Researcher: A lone cysteine sits on a strand in the binding site of our target, the KEOPS complex subunit Pcc1 from Halostagnicola. The binder is an antibody Fv.

The target sequence is: MSTARRTIDVDLRTDVDAEIPAEVPRVIALEIEYGDDSERTVHLNHGPEEWTFEFVRGQCTDRDPPTRTVPQWINEALRAVEAEIR

The starting binder is: VH: EVQLVESGAEVKKPGASVKVSCKASGYTFTEYAMHWVRQAPGQRLEWMGWILPGDGVTKYSQKFQDRVTITRDTSASTAYMELSSLRSEDTAIYYCARNEGDLWDYSRNGWGSDFAYWGQGTLVTVSS VL: QSALTQPASVSGSPGQSITISCTGTSSDLDGSELVSWFQQHPGKAPKLMLYDVSKRPSGVSSRFSGSKSGNTASLTISGLQAEDEADYYCSSVTEDEPTVFGGGTKLTVL

Structure prediction before any mutation:
């Protein structure tokens, strides 16, 4: 299946309400893959860490890594691109 | 207040199926994952699977995936767990459980075990 | 495969502190931040005491605290009271399973 990809920059100091750790860059890039049947995959890199979130019609169904809590600033960054995840 | 009310106790023969219901109230049913967990007498808790009620997406424990089906009726705010091909070792109390956090916390998409709310439990006895 | 090991029993006297451990069979807890603890009295559903290693739900006494170091999580109960006598289960997310429970620990208050 073919997928479209887009990269959206989120300005964490203006686009989110959560406290941002000092080591987090001001702007992060979210790479969004647009799959079939309203499937979306969002990739986010922060330092050596790589996060992936899978969505079906706006509901998160899986993530990687699965064993860590998702920091609130990441939750809010994903909220800033909510229209693309739907 | 959040409440999870399960259907009544069941007695089944080996080879039969059982379907347990869990009616939710006091919150928006589609905003939280629902889990099923069982406990055989004197044994540890066993996670069976979850459902995301909005779209009905499910994930099952590897142990139960061939025999368990989890469904829901959003208009009734009710989740269901059906276990087929029952054996005597399936005698247990079956619980539905809901996460503390809603699905907007992406830690809570079925991968967290913060089960803050539980049904009262449904005893299923499998005997010949 | 994935399993969480707890001591079968622990005991303490009223007013004392006790700690219950939860250890992964391999590196199952190493790196996991999604550890929960449940209290279960006989005939009752489990009650969530801690989640995400150390967070307390509303209404849970600050006498219950949690920590994790490497592959071992710990529940500490300070100021033991008679009503703390119950079974305690840990749980975690592993790479392979959304939820795995420990075998349980019976706490006796003497």
């Amino acid at each position: 299946m073919s997928t479209a990809r887009r990269t959206i920059d989120v300005d964490l100091r203006t686009d989110v309400d959560a406290e941002i750790p000092a080591e987090v860059p001001r702007v992060i890039a979210l790479e969004i893959e647009y799959g079939d049947d309203s499937e979306r995959t969002v990739h986010l890199n922060h330092g050596p860490e790589e996060w992936t979130f899978e969505f079906v019609r706006g509901q998160c169904t899986d993530r990687d890594p699965p064993t860590r809590t998702v920091p609130q600033w990441i939750n809010e960054a994903l909220r800033a691109v909510e229209a693309e995840i739907r | 207040e959040v409440q999870l009310v399960e259907s009544g106790a069941e007695v089944k023969k080996p080879g039969a199926s059982v379907k347990v219901s869990c009616k939710a109230s006091g919150y928006t049913f589609t905003e939280y994952a629902m889990h099923w967990v069982r406990q055989a007498p004197g044994q540890r808790l066993e996670w069976m699977g979850w459902i995301l009620p909005g779209d009905g997406v499910t994930k099952y424990s590897q142990k139960f995936q061939d025999r368990v089906t989890i469904t829901r009726d959003t208009s009734a705010s009710t989740a269901y767990m059906e276990l087929s091909s029952l054996r005597s070792e399936d005698t247990a109390i079956y619980y539905c459980a809901r996460n503390e956090g809603d699905l907007w916390d992406y830690s809570r998409n079925g991968w967290g075990s913060d089960f803050a709310y539980w049904g009262q439990g449904t005893l299923v006895t499998v005997s010949s | 495969q994935s399993a969480l090991t707890q001591p079968a029993s622990v005991s303490g006297s009223p007013g004392q502190s006790i700690t219950i451990s939860c250890t992964g069979t391999s590196s199952d807890l190493d790196g996991s931040e999604l550890v929960s603890w449940f209290q279960q009295h006989p005939g009752k559903a489990p009650k969530l005491m801690l989640y995400d290693v150390s967070k307390r739900p509303s209404g849970v006494s600050s006498r219950f605290s949690g920590s994790k170091s490497g592959n071992t999580a710990s529940l500490t109960i300070s100021g033991l009271q008679a009503e703390d006598e119950a079974d305690y289960y840990c749980s975690s997310v592993t790479e392979d399973e959304p939820t795995v429970f420990g075998g349980g620990t019976k706490l006796t208050v003497l």

How do they meet?

Modeller: Every structure and outcome here is computed, with nothing measured in a lab. Numbering is sequential along each chain; binder residues carry VH or VL, and the rest are the target's.

VH Y106, in CDR-H3, lies against that cysteine, C60, in a largely hydrophobic patch with F53, F55, V70, N75 and L78. CDR-H2 meets the target around R57, while VL covers the loop from P66 to T69. Each design is compared with the best so far, the template.

Researcher: Take L to G at VH position 52, D to L at VH position 55 and L to N at VL position 34. Is that a poorer binder than the template?

Modeller: Yes, it is predicted to be far poorer. In the template, VH L52 in CDR-H2 grazes Q59, C60 and T61, VH D55 forms a salt bridge with R57, and VL L34 in CDR-L1 rests on T67, R68 and T69. The variant has no reliable pose, and no single swap can be blamed.

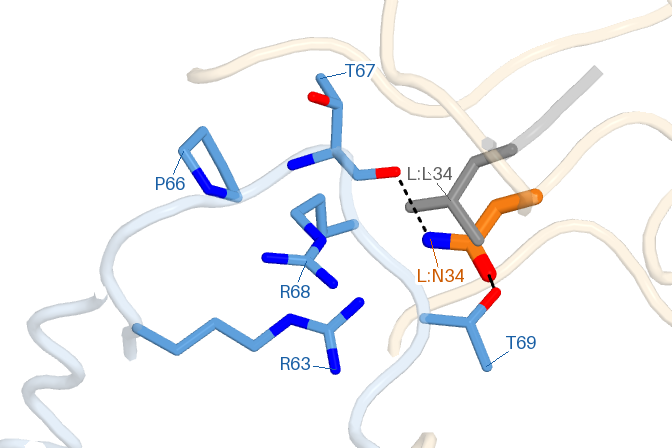
L to N at VL position 34 beside target T67, R68 and T69, with the old side chain gray, the new one orange and target residues blue. Only one of the repeated predictions is pictured each time, with dashes for its possible hydrogen bonds; the text goes by what most predictions agree on, which may be fewer bonds.

Researcher: What do V to Y at VH position 57 and S to K at VL position 32 do to the interaction?

Modeller: They are predicted to loosen it. The CDR-H2 tyrosine presses on T61, which valine only brushes, while the CDR-L1 lysine loses serine's faint touch on T67. CDR-H3 contacts shift too, with VH Y106 leaving C60 and reaching R79. Either swap could be responsible.

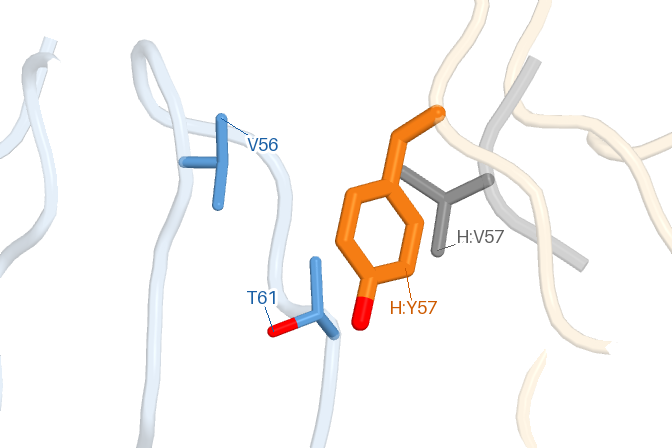
V to Y at VH position 57, with target V56 and T61.

Researcher: Would S to N at VH position 107 with L to P at VL position 34 hurt the binder's grip?

Modeller: Yes, predicted binding weakens greatly, and no dependable pose emerges. VH S107 in CDR-H3 hydrogen-bonds to the V70 backbone in the template. Asparagine may fit poorly there, or proline may distort CDR-L1, but these effects cannot be separated.

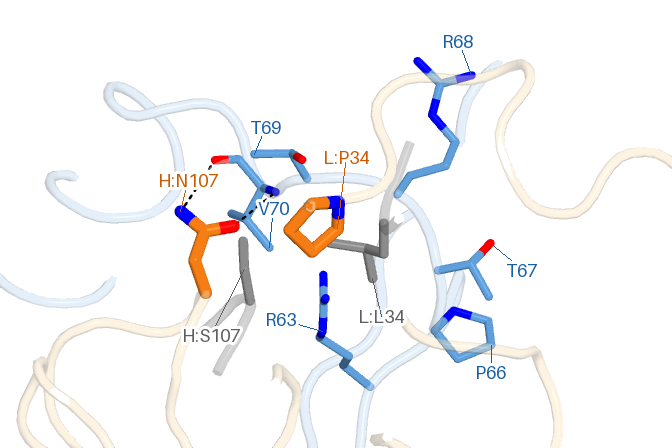
L to P at VL position 34 and S to N at VH position 107, with target R63 and P66 through V70.

Researcher: Does Y to D at VH position 106 enhance binding?

Modeller: No, it reduces predicted binding. Aspartate keeps the backbone hydrogen bond to N75 but loses the one to R63 and all of the ring's packing. VH W104 moves onto F55 and L78 without making up the loss. A short, charged side chain probably covers this greasy patch badly.

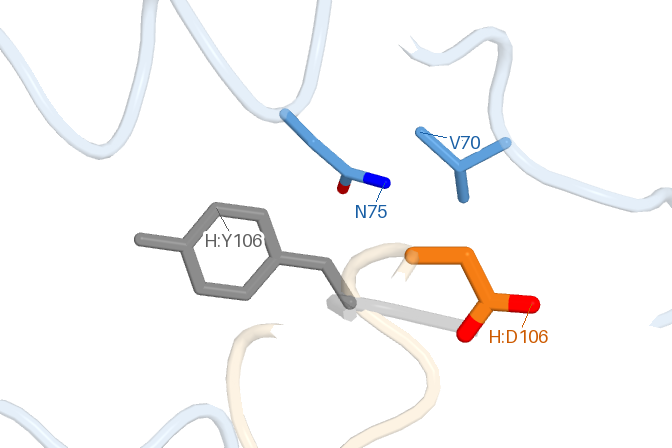
Y to D at VH position 106 near target V70 and N75, with the old binder laid onto the new pose.

Researcher: Is the design with W to L at VH position 111 a poorer binder?

Modeller: No, it is predicted to bind better, and it becomes the template. The CDR-H3 tryptophan lies against D62, R63 and P66 and hydrogen-bonds to D62, whereas leucine sits on T61. VH T30 and VH L103 gain contact with Q59, although other contacts go, including the salt bridge from VL E33 to R68. The smaller side chain may let the binder settle differently along the strand.

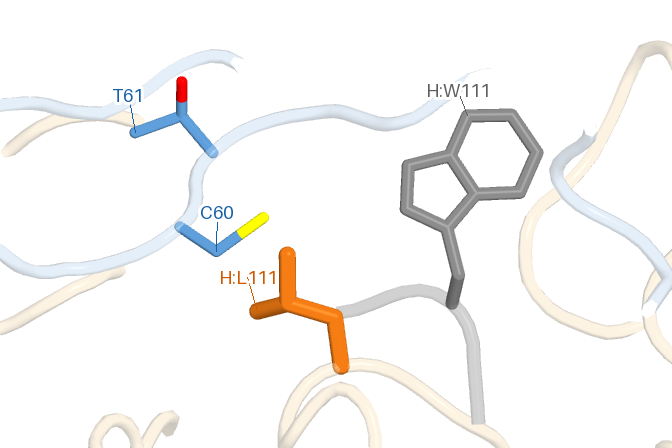
W to L at VH position 111 near target C60 and T61, with the old binder laid onto the new pose.

Researcher: Say what L to F at VH position 52 does to the interaction.

Modeller: Nothing notable; the modelled interaction holds, and the template stays. The ring lies against Q59, C60 and T61, which leucine only skims, so added contact need not bring a gain.

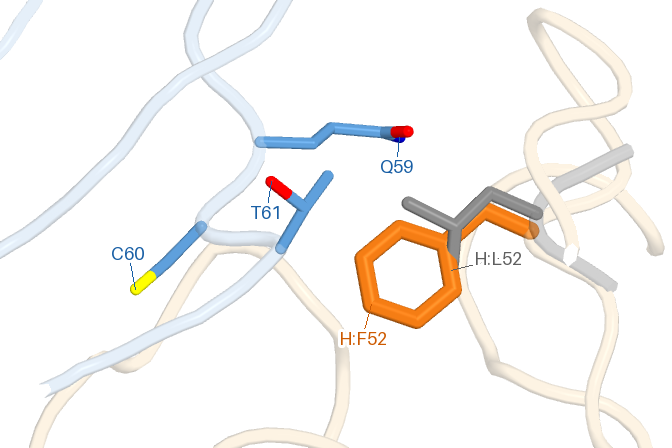
L to F at VH position 52, with target Q59, C60 and T61.

Researcher: Would S to L at VL position 32 with L to T at VL position 34 hurt the grip?

Modeller: Yes, binding is expected to weaken. VL L32 finds no lasting contact, and VL T34 keeps T67 but lets go of R68 and T69. VL E33 also loses its backbone-to-backbone hydrogen bond with T67. A looser fit against that loop is a plausible cause, though neither swap is isolated.

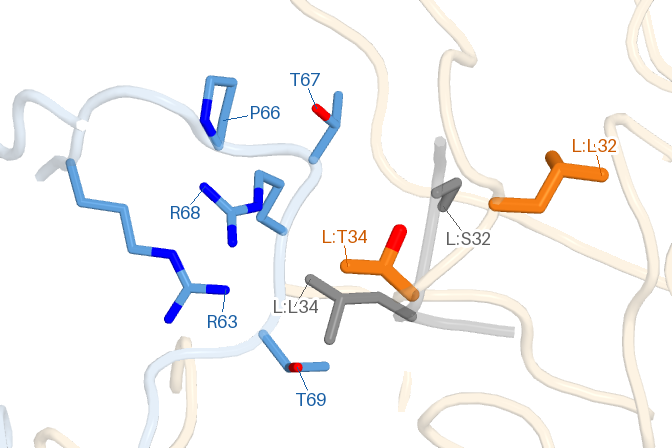
L to T at VL position 34 and S to L at VL position 32, with target T67, R68 and T69.

Researcher: Do S to M at VH position 107 and T to W at VL position 94 enhance binding?

Modeller: No, predicted binding falls sharply, and the binder cannot be placed with confidence. In this template, VH S107 hydrogen-bonds to Q72 and touches N75, while VL T94 in CDR-L3 grazes P66 and T67. Both swaps add bulk, so crowding at either is possible.

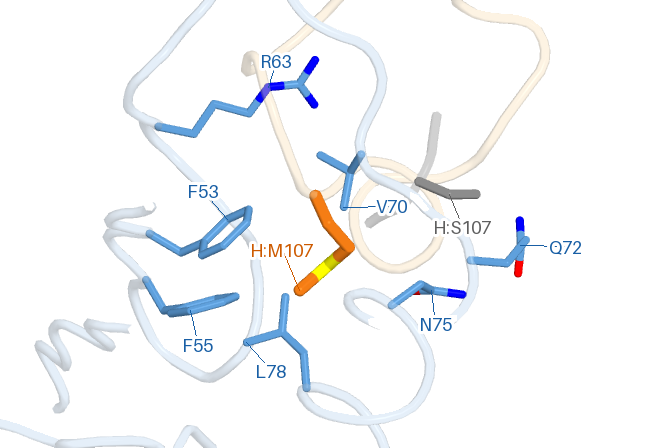
S to M at VH position 107 near target V70, Q72 and N75, with the variant laid onto the earlier design's pose.

Researcher: Does S to I at VH position 107, alone, make a poorer binder?

Modeller: Yes, a poorer one in the prediction. Isoleucine gives up the Q72 hydrogen bond and enters the patch around F53, F55 and L78, which VH Y106 fills in the starting design. VH Y106 meanwhile loses contact with G58 and I85. A small polar residue may preserve the loop's arrangement better than one competing for the patch.

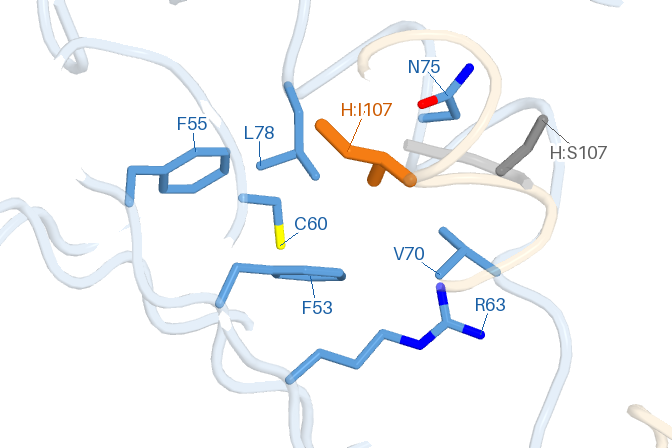
S to I at VH position 107, with target F53, F55, C60, V70, N75 and L78.

Researcher: What happens with D to I at VH position 55, E to L at VH position 100 and E to D at VL position 33?

Modeller: The computed interaction tightens, and all three enter the template. VH I55 trades the salt bridge for packing against V56, R57 and Q59, plus a backbone hydrogen bond to R57. VH position 100, in CDR-H3, has no stable contact either way. VL D33 keeps the bonds to the T67 and T69 backbones, and exchanges a hydrogen bond to the T69 side chain for packing. Nonpolar contact around V56 may help, but the credit belongs to the set.

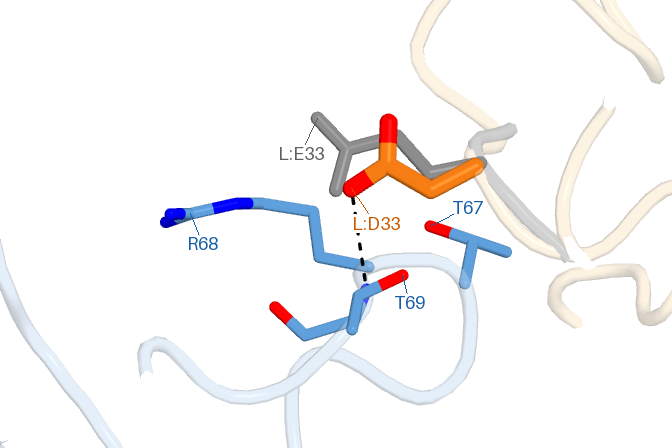
E to D at VL position 33, with target T67, R68 and T69.

Researcher: Would L to I at VH position 103 with G to S at VH position 110 hurt the grip?

Modeller: No, the predicted grip improves, and both CDR-H3 swaps carry forward. VH I103 rests on Q59, which leucine now hardly reaches, and VH S110 brushes C60 where glycine has no regular contact. VH W104 exchanges Q59 and R86 for R79, and VH S107 regains its bond to the V70 backbone. The pair may act by adjusting the loop's shape.

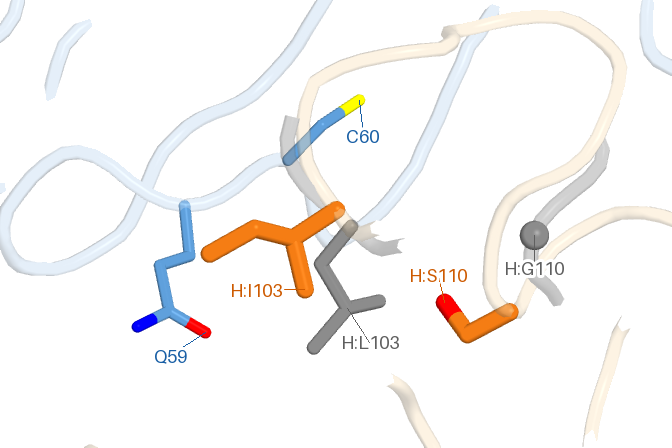
L to I at VH position 103 and G to S at VH position 110, with target Q59 and C60.

Researcher: Do I to V at VH position 55 and L to V at VL position 34 enhance binding?

Modeller: No, modelled binding is essentially unaltered, so the template stands. VH V55 loses V56 but keeps R57 and Q59; VL V34 loses T69, which VL D52 in CDR-L2 picks up. Slightly smaller nonpolar side chains seem adequate here.

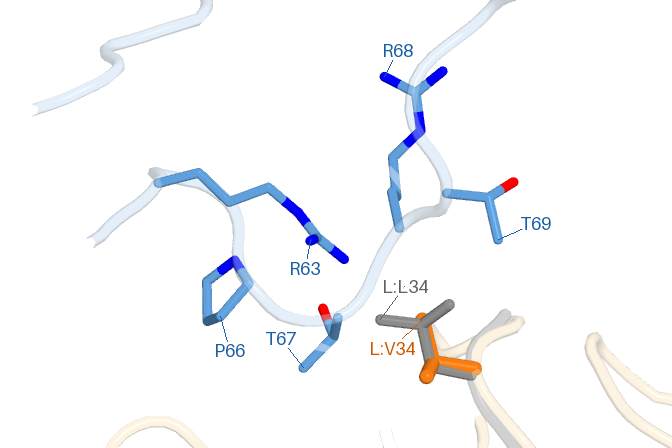
L to V at VL position 34, with target T67, R68 and T69.

Researcher: Is the design with L to I at VH position 52 a poorer binder?

Modeller: Yes, it is predicted to be poorer. Isoleucine makes firmer contact with Q59 and T61, but VH W104 loses R79 and VH S107 loses its V70 bond. Since phenylalanine is tolerated in an earlier template, branching next to the backbone is a likelier problem than size.

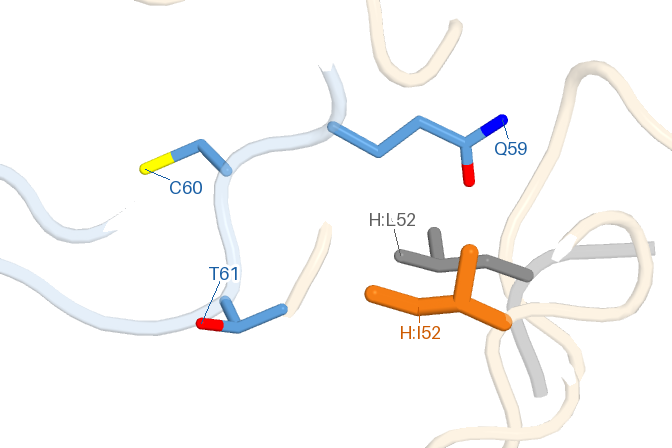
L to I at VH position 52, with target Q59, C60 and T61.

Researcher: Say what L to V at VH position 52, Y to N at VH position 106 and S to H at VL position 32 do together.

Modeller: They greatly loosen the predicted interaction. VH V52 contacts Q59 and VL H32 contacts T67. VH N106 hydrogen-bonds to R63 and N75 but no longer covers F55, C60 or L78. Losing the ring probably matters, as with aspartate there, though the other swaps may contribute.

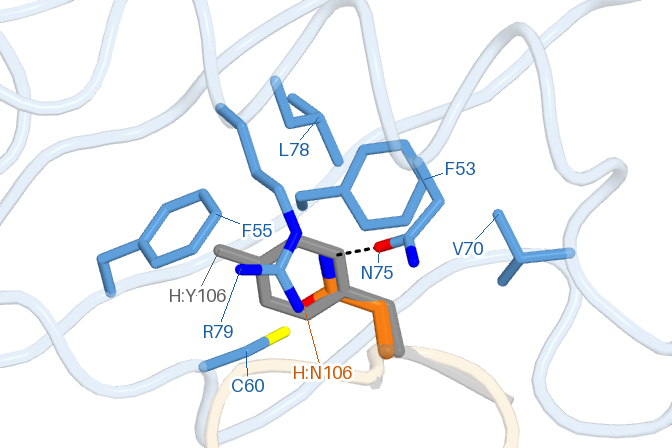
Y to N at VH position 106, with target F55, C60, N75 and L78.

Researcher: Would L to Y at VH position 52 with D to T at VL position 33 hurt the grip?

Modeller: Yes, binding is expected to weaken. VH Y52 lies along Q59 to T61 and hydrogen-bonds to the C60 backbone. VL T33 adds hydrogen bonding to T69 but stops packing against R68 and T69. Removing a negative charge near R68 might be costly, but the contacts don't settle the cause.

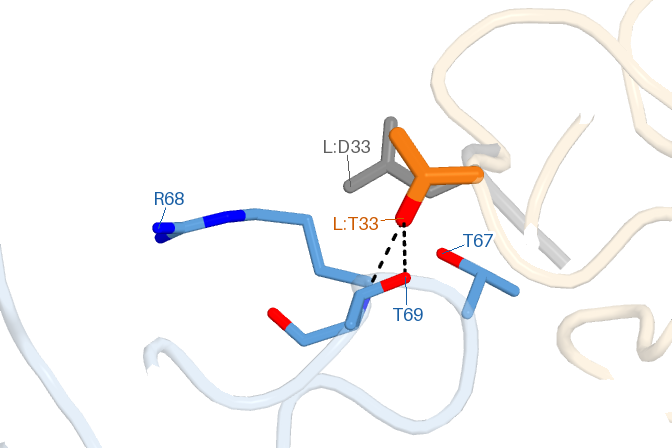
D to T at VL position 33, with target T67, R68 and T69.

Researcher: Does G to D at VL position 31 enhance binding?

Modeller: No, computed binding is about the same, and the swap is not kept. The CDR-L1 glycine skims T67 and R68; aspartate makes a backbone hydrogen bond to T67, and VH W104 gains a bond to E82. Such bonds may merely replace ones to water.

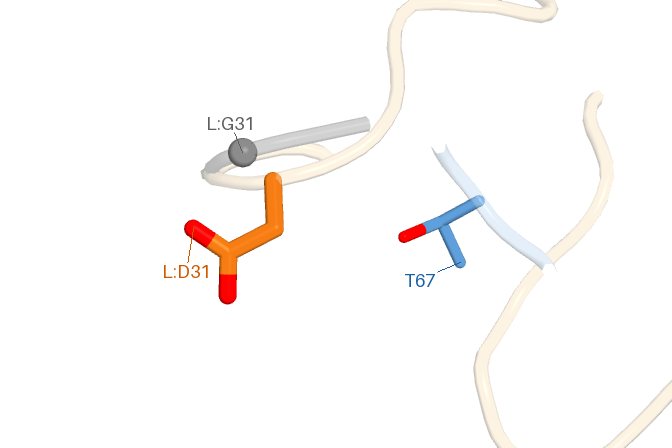
G to D at VL position 31, with target T67.

Researcher: Does L to Q at VL position 34 make a poorer binder?

Modeller: No, an equivalent one by prediction, and the template keeps leucine. Glutamine stays against T67, bonds to its backbone, and trades packing on R68 and T69 for hydrogen bonds to R63 and T69. VL D33 loses its bond to the T69 backbone. Gains and losses apparently cancel.

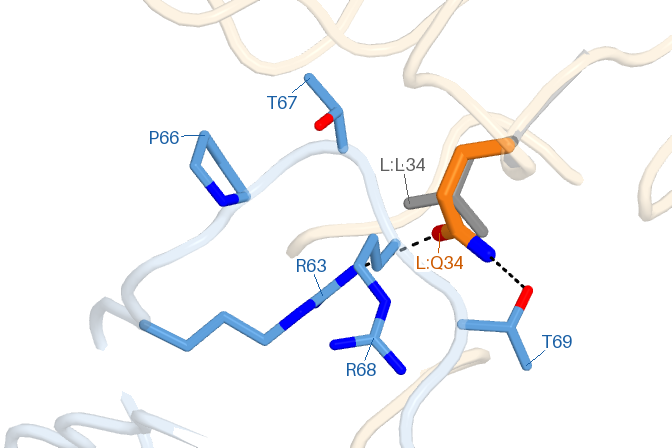
L to Q at VL position 34, with target R63, T67, R68 and T69.

Researcher: Which design is best overall?

Modeller: The one with VH I55, VH L100, VH I103, VH S110, VH L111 and VL D33. It is predicted to bind far better than the start, with a confidently modelled interface.

Its sequence is: VH: EVQLVESGAEVKKPGASVKVSCKASGYTFTEYAMHWVRQAPGQRLEWMGWILPGIGVTKYSQKFQDRVTITRDTSASTAYMELSSLRSEDTAIYYCARNLGDIWDYSRNSLGSDFAYWGQGTLVTVSS VL: QSALTQPASVSGSPGQSITISCTGTSSDLDGSDLVSWFQQHPGKAPKLMLYDVSKRPSGVSSRFSGSKSGNTASLTISGLQAEDEADYYCSSVTEDEPTVFGGGTKLTVL

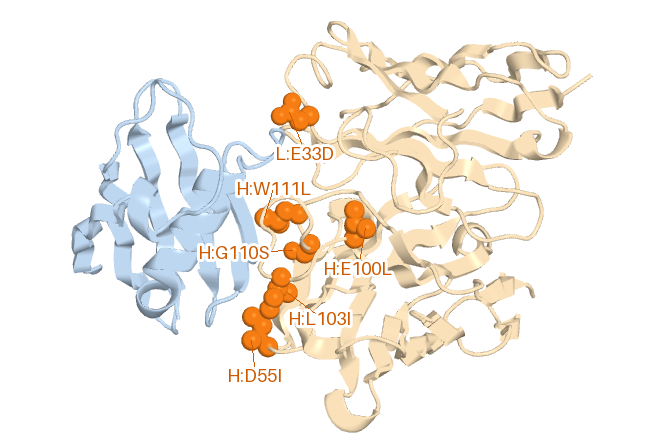
The whole final complex, with the target pale blue, the binder pale orange and side chains that differ from the start as orange spheres.

Researcher: What does this target want from a binder?

Modeller: The predictions favor tyrosine at VH position 106, covering F55, C60, N75 and L78, flanked by VH W104 on R79 and a small polar VH S107 bonding to the V70 backbone. Along V56 to R63 they favor aliphatic side chains: leucine over tryptophan at VH position 111, and isoleucine at VH positions 55 and 103, though those two are supported only in combinations.

On the P66 to T69 loop, the favored design pairs the backbone of VL D33 with T67, while VL position 34 accepts leucine, glutamine or, in a paired swap, valine.

The predictions argue against short polar replacements for VH Y106, larger residues at VH position 107 and isoleucine at VH position 52. Asparagine, proline and threonine at VL position 34 are suspect, though each appears only alongside other swaps. Extra contact at one position is worth little if CDR-H3 loses its own contacts in exchange.